Mutating a minibinder against human Protocadherin Fat 4

The target is a cadherin domain of human Protocadherin Fat 4, a large cell-surface protein.

Target sequence: VSKLYYFEISEAAPKGTIVGEVFASDRDLGTDGEVHYLIFGNSRKKGFQINKKTGQIYVSGILDREKEERVSLKVLAKNFGSIRGADIDEVTVNVTVLDANDPPIF

The starting binder, 74 residues long, meets it with two helices: SENIAFAKYLIRRTKIDLKRYKRMLKRNIRMLKKSSSKKDIKYLKLMIRLYKNKIKNSKDDIKIMKRILREMLQ

This is the structural model for those sequences.
């Protein structure tokens, strides 16, 4: 079962700003695993990247709200150390890019 | 791109692991044939089952990651 995440970020957010964090599925809580994350699919480099080891999603380029207000990112989580569960999870992350004059809604 | 290179790395690393699991499976089967200890036989049967599952899962993971890589290259 895929996990689904929702985050918001200002289009004025500088490069490096943390948008949010994803986690491998609960079946991968074996703690001995080495989990790697990547963004894939048709969501290409749309101003976001993911830390390969932590699952933190961050701003990596200029965000253009007028071109794309709601960004859908597909994330692969591959667990190399799991001995009992599924080794791959697919995660969907929906990011709403807010107008620079509108603060994020928490 | 860096994401494409990383996807290729994940596939390559999984293939390396798959080869290791196949070697470990063969090793455990050989050890089982030579074992007379009840404790050792129980342990080896469990390890054989584990490595068979890891081989199957690794093959499935490679298929999934290759599909993902093809999507990234479109």
């Amino acid at each position: 079962v895929s996990k689904l995440y929702y985050f918001e970020i200002s289009e004025a957010a500088p490069k490096g700003t943390i948008v949010g964090e994803v986690f491998a599925s609960d079946r991968d809580l074996g703690t001995d695993g080495e989990v790697h994350y990547l963004i894939f699919g048709n969501s290409r480099k749309k101003g976001f990247q993911i830390n390969k080891k932590t699952g933190q999603i961050y701003v990596s380029g200029i965000l253009d709200r007028e071109k794309e207000e709601r960004v859908s990112l597909k994330v692969l989580a591959k667990n190399f150390g799991s001995i009992r569960g599924a080794d791959i999870d697919e995660v969907t992350v929906n990011v709403t890019v807010l107008d620079a004059n509108d603060p994020p809604i928490f | 791109s860096e994401n494409i290179a990383f996807a290729k790395y994940l596939i390559r690393r999984t293939k390396i692991d798959l080869k290791r699991y196949k070697r470990m499976l063969k090793r455990n089967i050989r050890m089982l044939k030579k074992s007379s200890s009840k404790k050792d036989i129980k342990y080896l049967k469990l390890m054989i089952r584990l490595y068979k599952n890891k081989i199957k899962n690794s093959k499935d993971d490679i298929k999934i990651m290759k599909r993902i890589l093809r999507e990234m290259l479109q």

The site is a face of strands and adjoining loops. There the target offers hydrophobic Leu38, Phe40, Leu76, Phe80, Ile83 and Ile88 among polar Glu34, His36, Lys52, Lys78 and Asp87. All structures and interface effects here are computed, not measured. Each variant is built from and compared with the reference, the best design so far, and mutations are always in the binder.

1. What happens on changing arginine 13 to lysine, aspartate 61 to methionine and isoleucine 64 to lysine? Binder Arg13 and Asp61 form salt bridges with target Glu34 and Lys78 respectively, while binder Ile64 rests on target Ile88. Prediction: The variant is strongly disfavored by the calculation. No reliable bound arrangement emerges, perhaps because a charge lands on a hydrophobic contact while both salt bridges are disturbed.

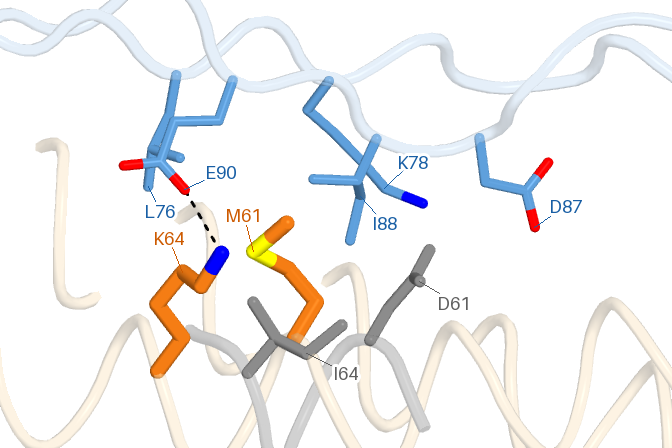
Aspartate 61 to methionine and isoleucine 64 to lysine, with old side chains gray, new ones orange, and target residues including Lys78 and Ile88 blue. In every panel, a dashed line is a polar contact in that particular model; the description keeps to bonds found in a majority of the models.

2. What about phenylalanine 6 to leucine, arginine 67 to histidine and isoleucine 68 to valine? On the target, the phenylalanine touches His36, Leu38 and Lys52, the arginine pairs with Glu90, and the isoleucine meets Phe40 and Leu76. Prediction: Computed binding is essentially unchanged, and the reference stays. The new side chains let go of target His36, Glu90 and Leu76, but fresh contacts along the target's Ile83 loop may compensate.

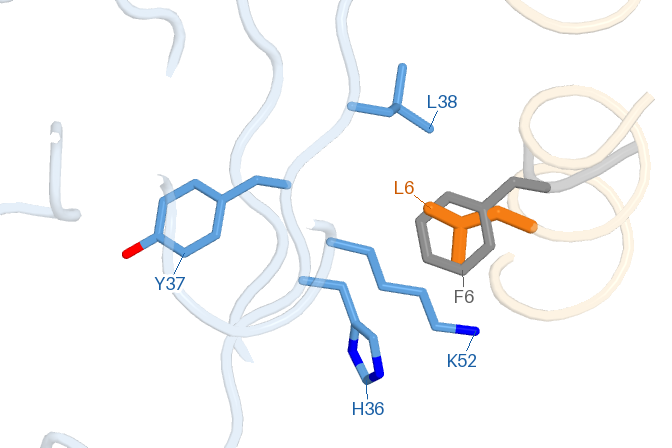
Phenylalanine 6 to leucine, beside target His36, Leu38 and Lys52.

3. How do phenylalanine 6 to aspartate, threonine 14 to tyrosine and methionine 72 to asparagine fare? Binder Phe6 and Met72 both cover target Leu38, and the threonine grazes target Lys78 and Phe80. Prediction: They are expected to hurt greatly. The binder cannot be placed with confidence, plausibly because short polar groups make poor cover for a hydrophobic surface.

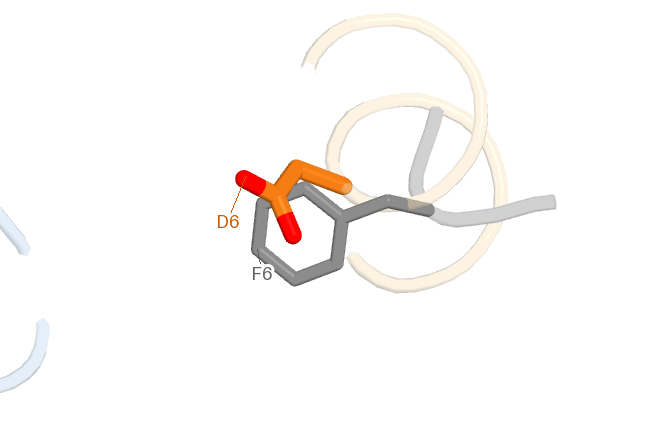
Phenylalanine 6 to aspartate, with the old binder overlaid on the new pose and no target residue near enough to draw.

4. What follows from threonine 14 to glutamine, lysine 54 to tyrosine and methionine 65 to phenylalanine? The threonine makes only light contact, the lysine hydrogen-bonds to the backbone of target Ser82, and the methionine lies against target Ile88. Prediction: Modelled binding is sharply reduced. With no dependable complex to inspect, loss of the lysine's bond and crowding by rigid rings are only possible causes.

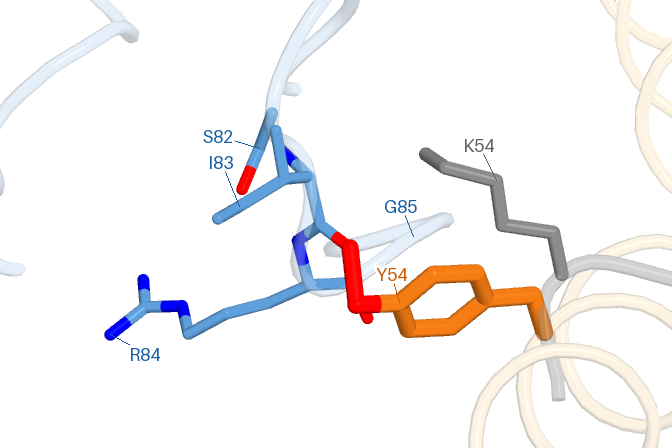
Lysine 54 to tyrosine, with target Ser82 through Gly85.

5. What is the effect of asparagine 3 to alanine, phenylalanine 6 to glutamine and aspartate 61 to phenylalanine? The asparagine bonds to the backbone of target Ile39, binder Phe6 leans on target His36, and the aspartate pairs with target Lys78 near the like-charged target Asp87. Prediction: The set is predicted to be tolerated, without displacing the reference. Binder Gln6 bonds to the backbone of target Tyr37, and binder Phe61 covers target Leu76, Lys78 and Ile88. These gains may offset the lost polar contacts and the departure of binder Ile64 and Met65 from target Ile88.

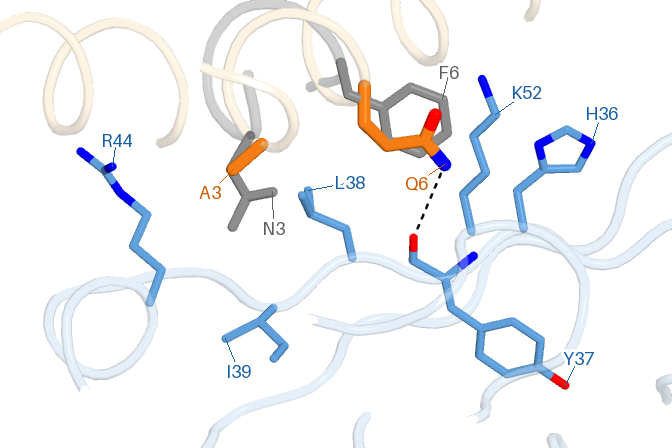
Phenylalanine 6 to glutamine and asparagine 3 to alanine, near target Tyr37, Leu38, Ile39 and Lys52.

6. What comes of phenylalanine 6 to aspartate, alanine 7 to tyrosine and isoleucine 68 to tyrosine? The phenylalanine sits on target Leu38, which the alanine just brushes, and the isoleucine contacts target Phe40 and Leu76. Prediction: This variant is inferior by the score. Its placement is uncertain. Aspartate again may suit this surface poorly, or the tyrosines may be too bulky.

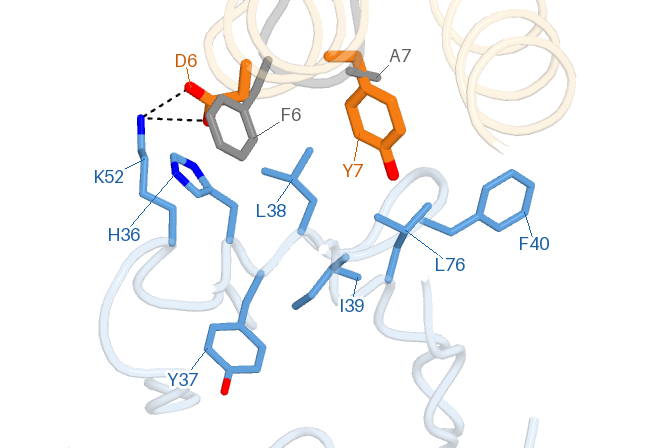
Phenylalanine 6 to aspartate and alanine 7 to tyrosine, with target His36, Leu38 and Phe40.

7. How does the design respond to phenylalanine 6 to histidine, leucine 44 to asparagine and serine 58 to threonine? Only the phenylalanine steadily touches the target, at His36, Leu38 and Lys52. Prediction: Computed binding is improved, and this becomes the reference. Binder His6 keeps a ring against target His36 and adds a hydrogen bond to it. That is a plausible but unisolated cause, as binder Thr58 only skims target Asp87 and the asparagine makes no lasting contact.

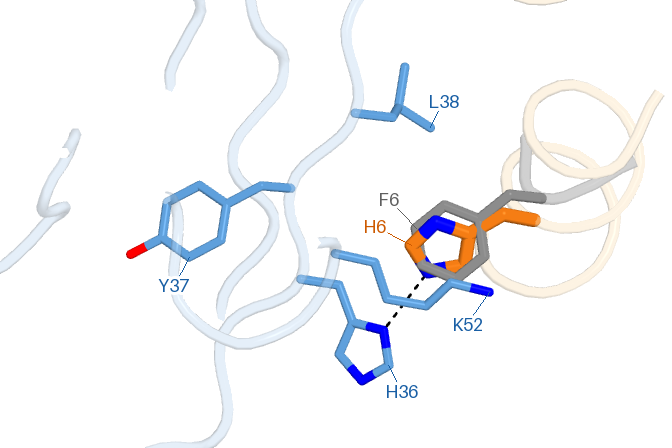
Phenylalanine 6 to histidine, beside target His36, Leu38 and Lys52.

8. What do leucine 50 to glutamine, asparagine 57 to serine and methionine 65 to leucine do? These second-helix residues meet target Ile83, Gly85 (faintly) and Ile88, respectively. Prediction: They are expected to help slightly and are carried forward. The glutamine retains target Ile83 and the serine grazes target Asp87. Binder Leu65 spans target Leu76 and Ile88, possibly a snugger hydrophobic fit, although binder Ile68 gives up target Leu76.

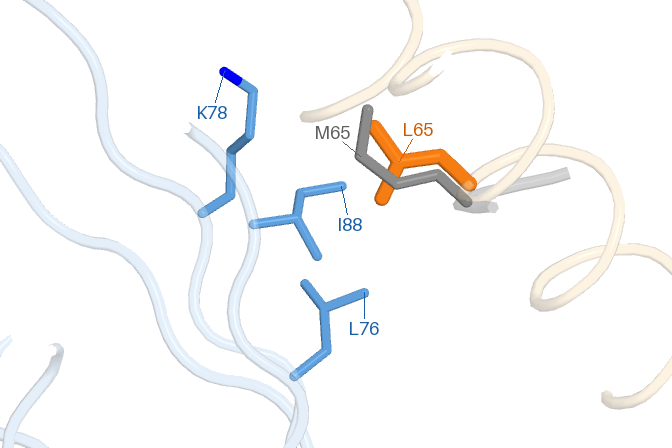
Methionine 65 to leucine, with target Leu76, Lys78 and Ile88.

9. What about arginine 13 to tyrosine, lysine 54 to methionine and methionine 72 to lysine? On the target, the arginine engages Glu34 and Phe80, the lysine Ser82, Ile83 and Asp87, and the methionine Leu38 and Phe40. Prediction: The combination is predicted to be very damaging. No trustworthy pose results, probably because salt bridges vanish and a charge replaces a hydrophobic contact.

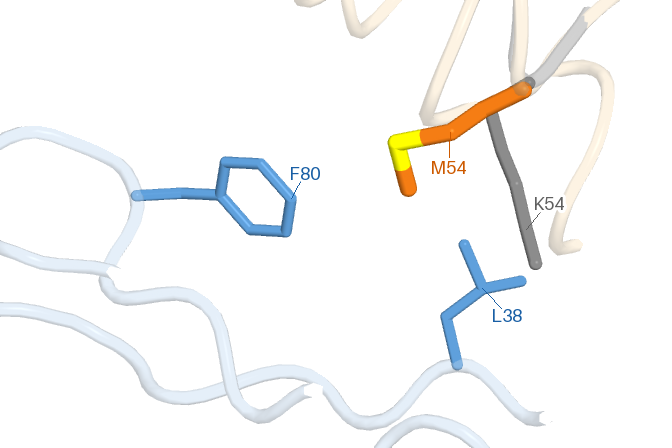
Lysine 54 to methionine, with the old binder overlaid on the new pose and target Leu38 and Phe80 drawn.

10. What results from alanine 5 to arginine, histidine 6 to tyrosine and glutamine 50 to leucine? The alanine has no steady partner, the histidine bonds to target His36, and the glutamine touches target Ile83. Prediction: The variant is about level by the score and is not kept. Tyrosine preserves the hydrogen bond, leucine preserves the packing and arginine stays free, which may explain the tie. A new salt bridge from binder Glu2 to target Lys52 brings no evident gain.

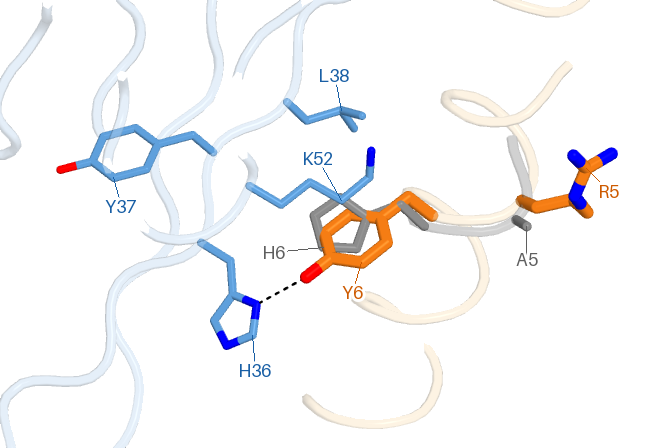
Histidine 6 to tyrosine and alanine 5 to arginine, with target His36, Leu38 and Lys52.

11. How do methionine 47 to valine, arginine 67 to asparagine and isoleucine 68 to histidine perform? In order, the old residues graze target Ile83, pair with target Glu90 and rest on target Phe40. Prediction: The calculation disfavors them. Binder His68 reaches target Leu76 and hydrogen-bonds to target Glu90, but this apparently cannot repay the lost salt bridge and the bonds lost elsewhere to target His36 and Ser82.

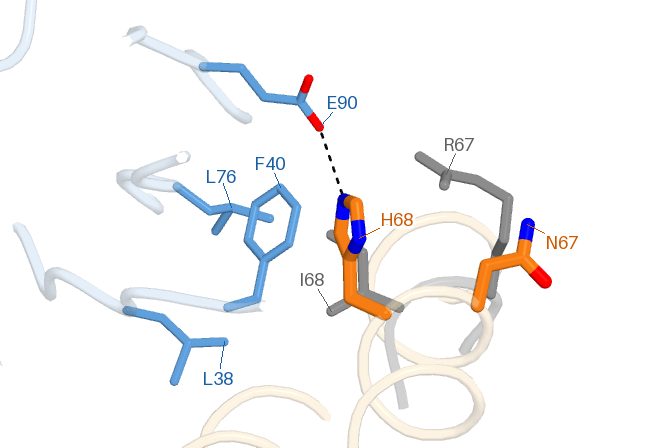
Isoleucine 68 to histidine and arginine 67 to asparagine, near target Phe40, Leu76 and Glu90.

12. What happens with isoleucine 16 to arginine, methionine 24 to aspartate and aspartate 60 to asparagine? None of the old residues consistently touches the target. Prediction: The variant is slightly superior by the score and becomes the reference. The new residues also stay off the target, and although binder Ile68 regains target Leu76, their contacts offer no direct explanation.

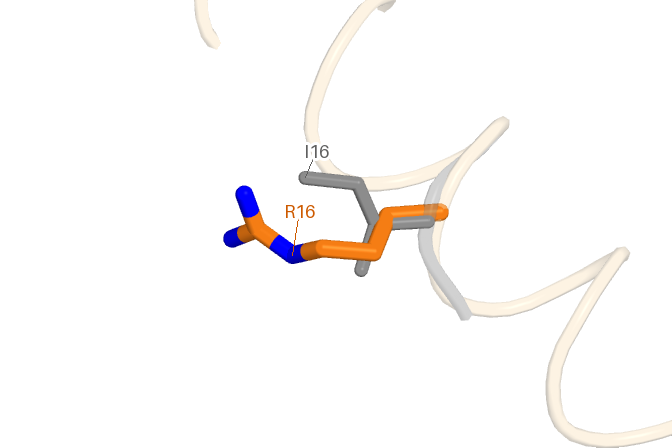
Isoleucine 16 to arginine, with no target residue near enough to draw.

13. What follows from histidine 6 to glutamine, arginine 13 to glutamate and arginine 67 to asparagine? The histidine bonds to target His36, binder Arg13 pairs with target Glu34, and binder Arg67 now lacks a steady partner. Prediction: Modelled binding is reduced. Glutamine keeps the hydrogen bond, but glutamate loses the salt bridge and may repel target Glu34. Binder Lys54 also loses its bonds to target Ser82 and Asp87.

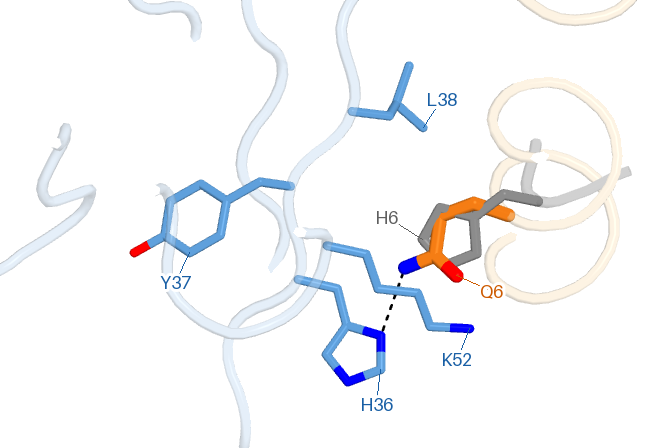
Histidine 6 to glutamine, beside target His36, Leu38 and Lys52.

14. What is the effect of reverting arginine 16 to isoleucine, aspartate 24 to methionine and serine 57 to asparagine? Only the serine engages the target, now through a hydrogen bond to its Asp87. Prediction: The reversions are expected to hurt. Binder Asn57 merely brushes target Gly85, and some packing on target Leu76, Ile83 and Asp87 disappears. The missing bond may matter, as may the return of hydrophobic groups outside the interface.

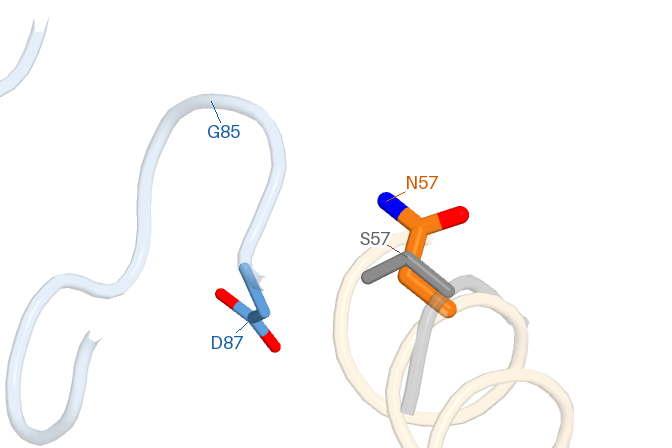
Serine 57 to asparagine, with target Gly85 and Asp87.

15. What comes of histidine 6 to tyrosine, glutamine 50 to leucine and threonine 58 to serine? On the target, the histidine bonds to His36, the glutamine meets Ile83 and Arg84, and the threonine skims Asp87. Prediction: Computed binding is about unchanged, so the reference stands. Each replacement keeps those contacts, suggesting that these positions allow some choice.

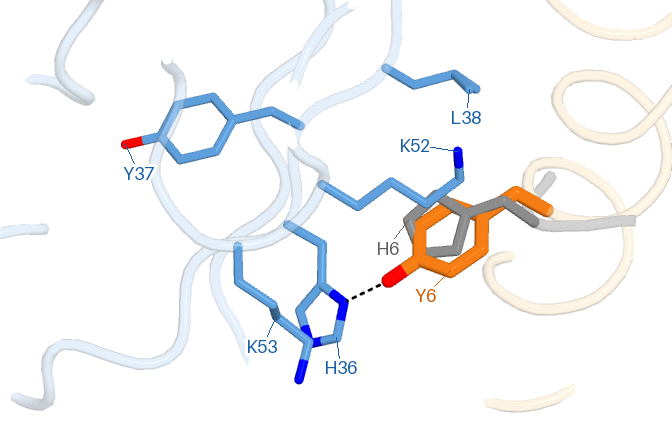
Histidine 6 to tyrosine, with target His36, Leu38, Lys52 and Lys53.

The best design is variant 12, which also carries the mutations of variants 7 and 8. It is far superior to the start by the score, and its interface is predicted with moderate confidence.

Final sequence: SENIAHAKYLIRRTKRDLKRYKRDLKRNIRMLKKSSSKKDIKYNKLMIRQYKNKIKSTKNDIKILKRILREMLQ

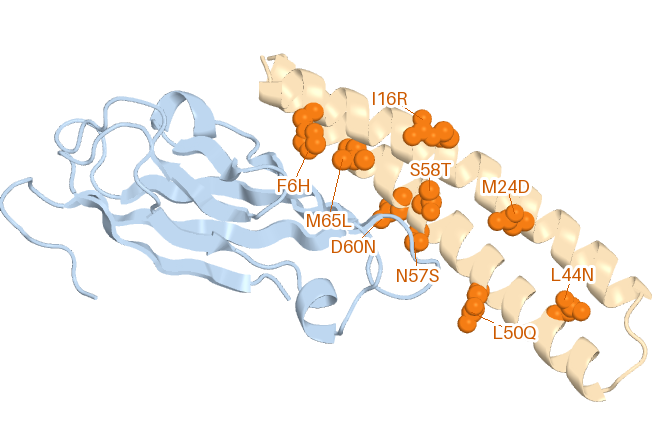
The final complex, with the target pale blue, the binder pale orange and side chains that differ from the start as orange spheres.

What does this target want from a binder? Mutations come in groups here, so preferences at single positions are inferences. On the binder's first helix, the predictions favor a hydrogen-bonding ring, histidine or tyrosine, at position 6 against target His36, and arginine at 13 for target Glu34 and Phe80. On the second, they favor Lys54 and a small donor such as Ser57, facing the target loop from Ser82 to Asp87. They also favor a hydrophobic ridge of binder Ile64, Leu65, Ile68 and Met72 over target Ile88, Leu76, Phe40 and Leu38.

Binder positions 50 and 58 appear permissive, and 61 can accommodate phenylalanine. The calculation disfavors variants that put aspartate at 6, replace Arg13 or Lys54, or bring charged, polar or bulky aromatic side chains into that ridge.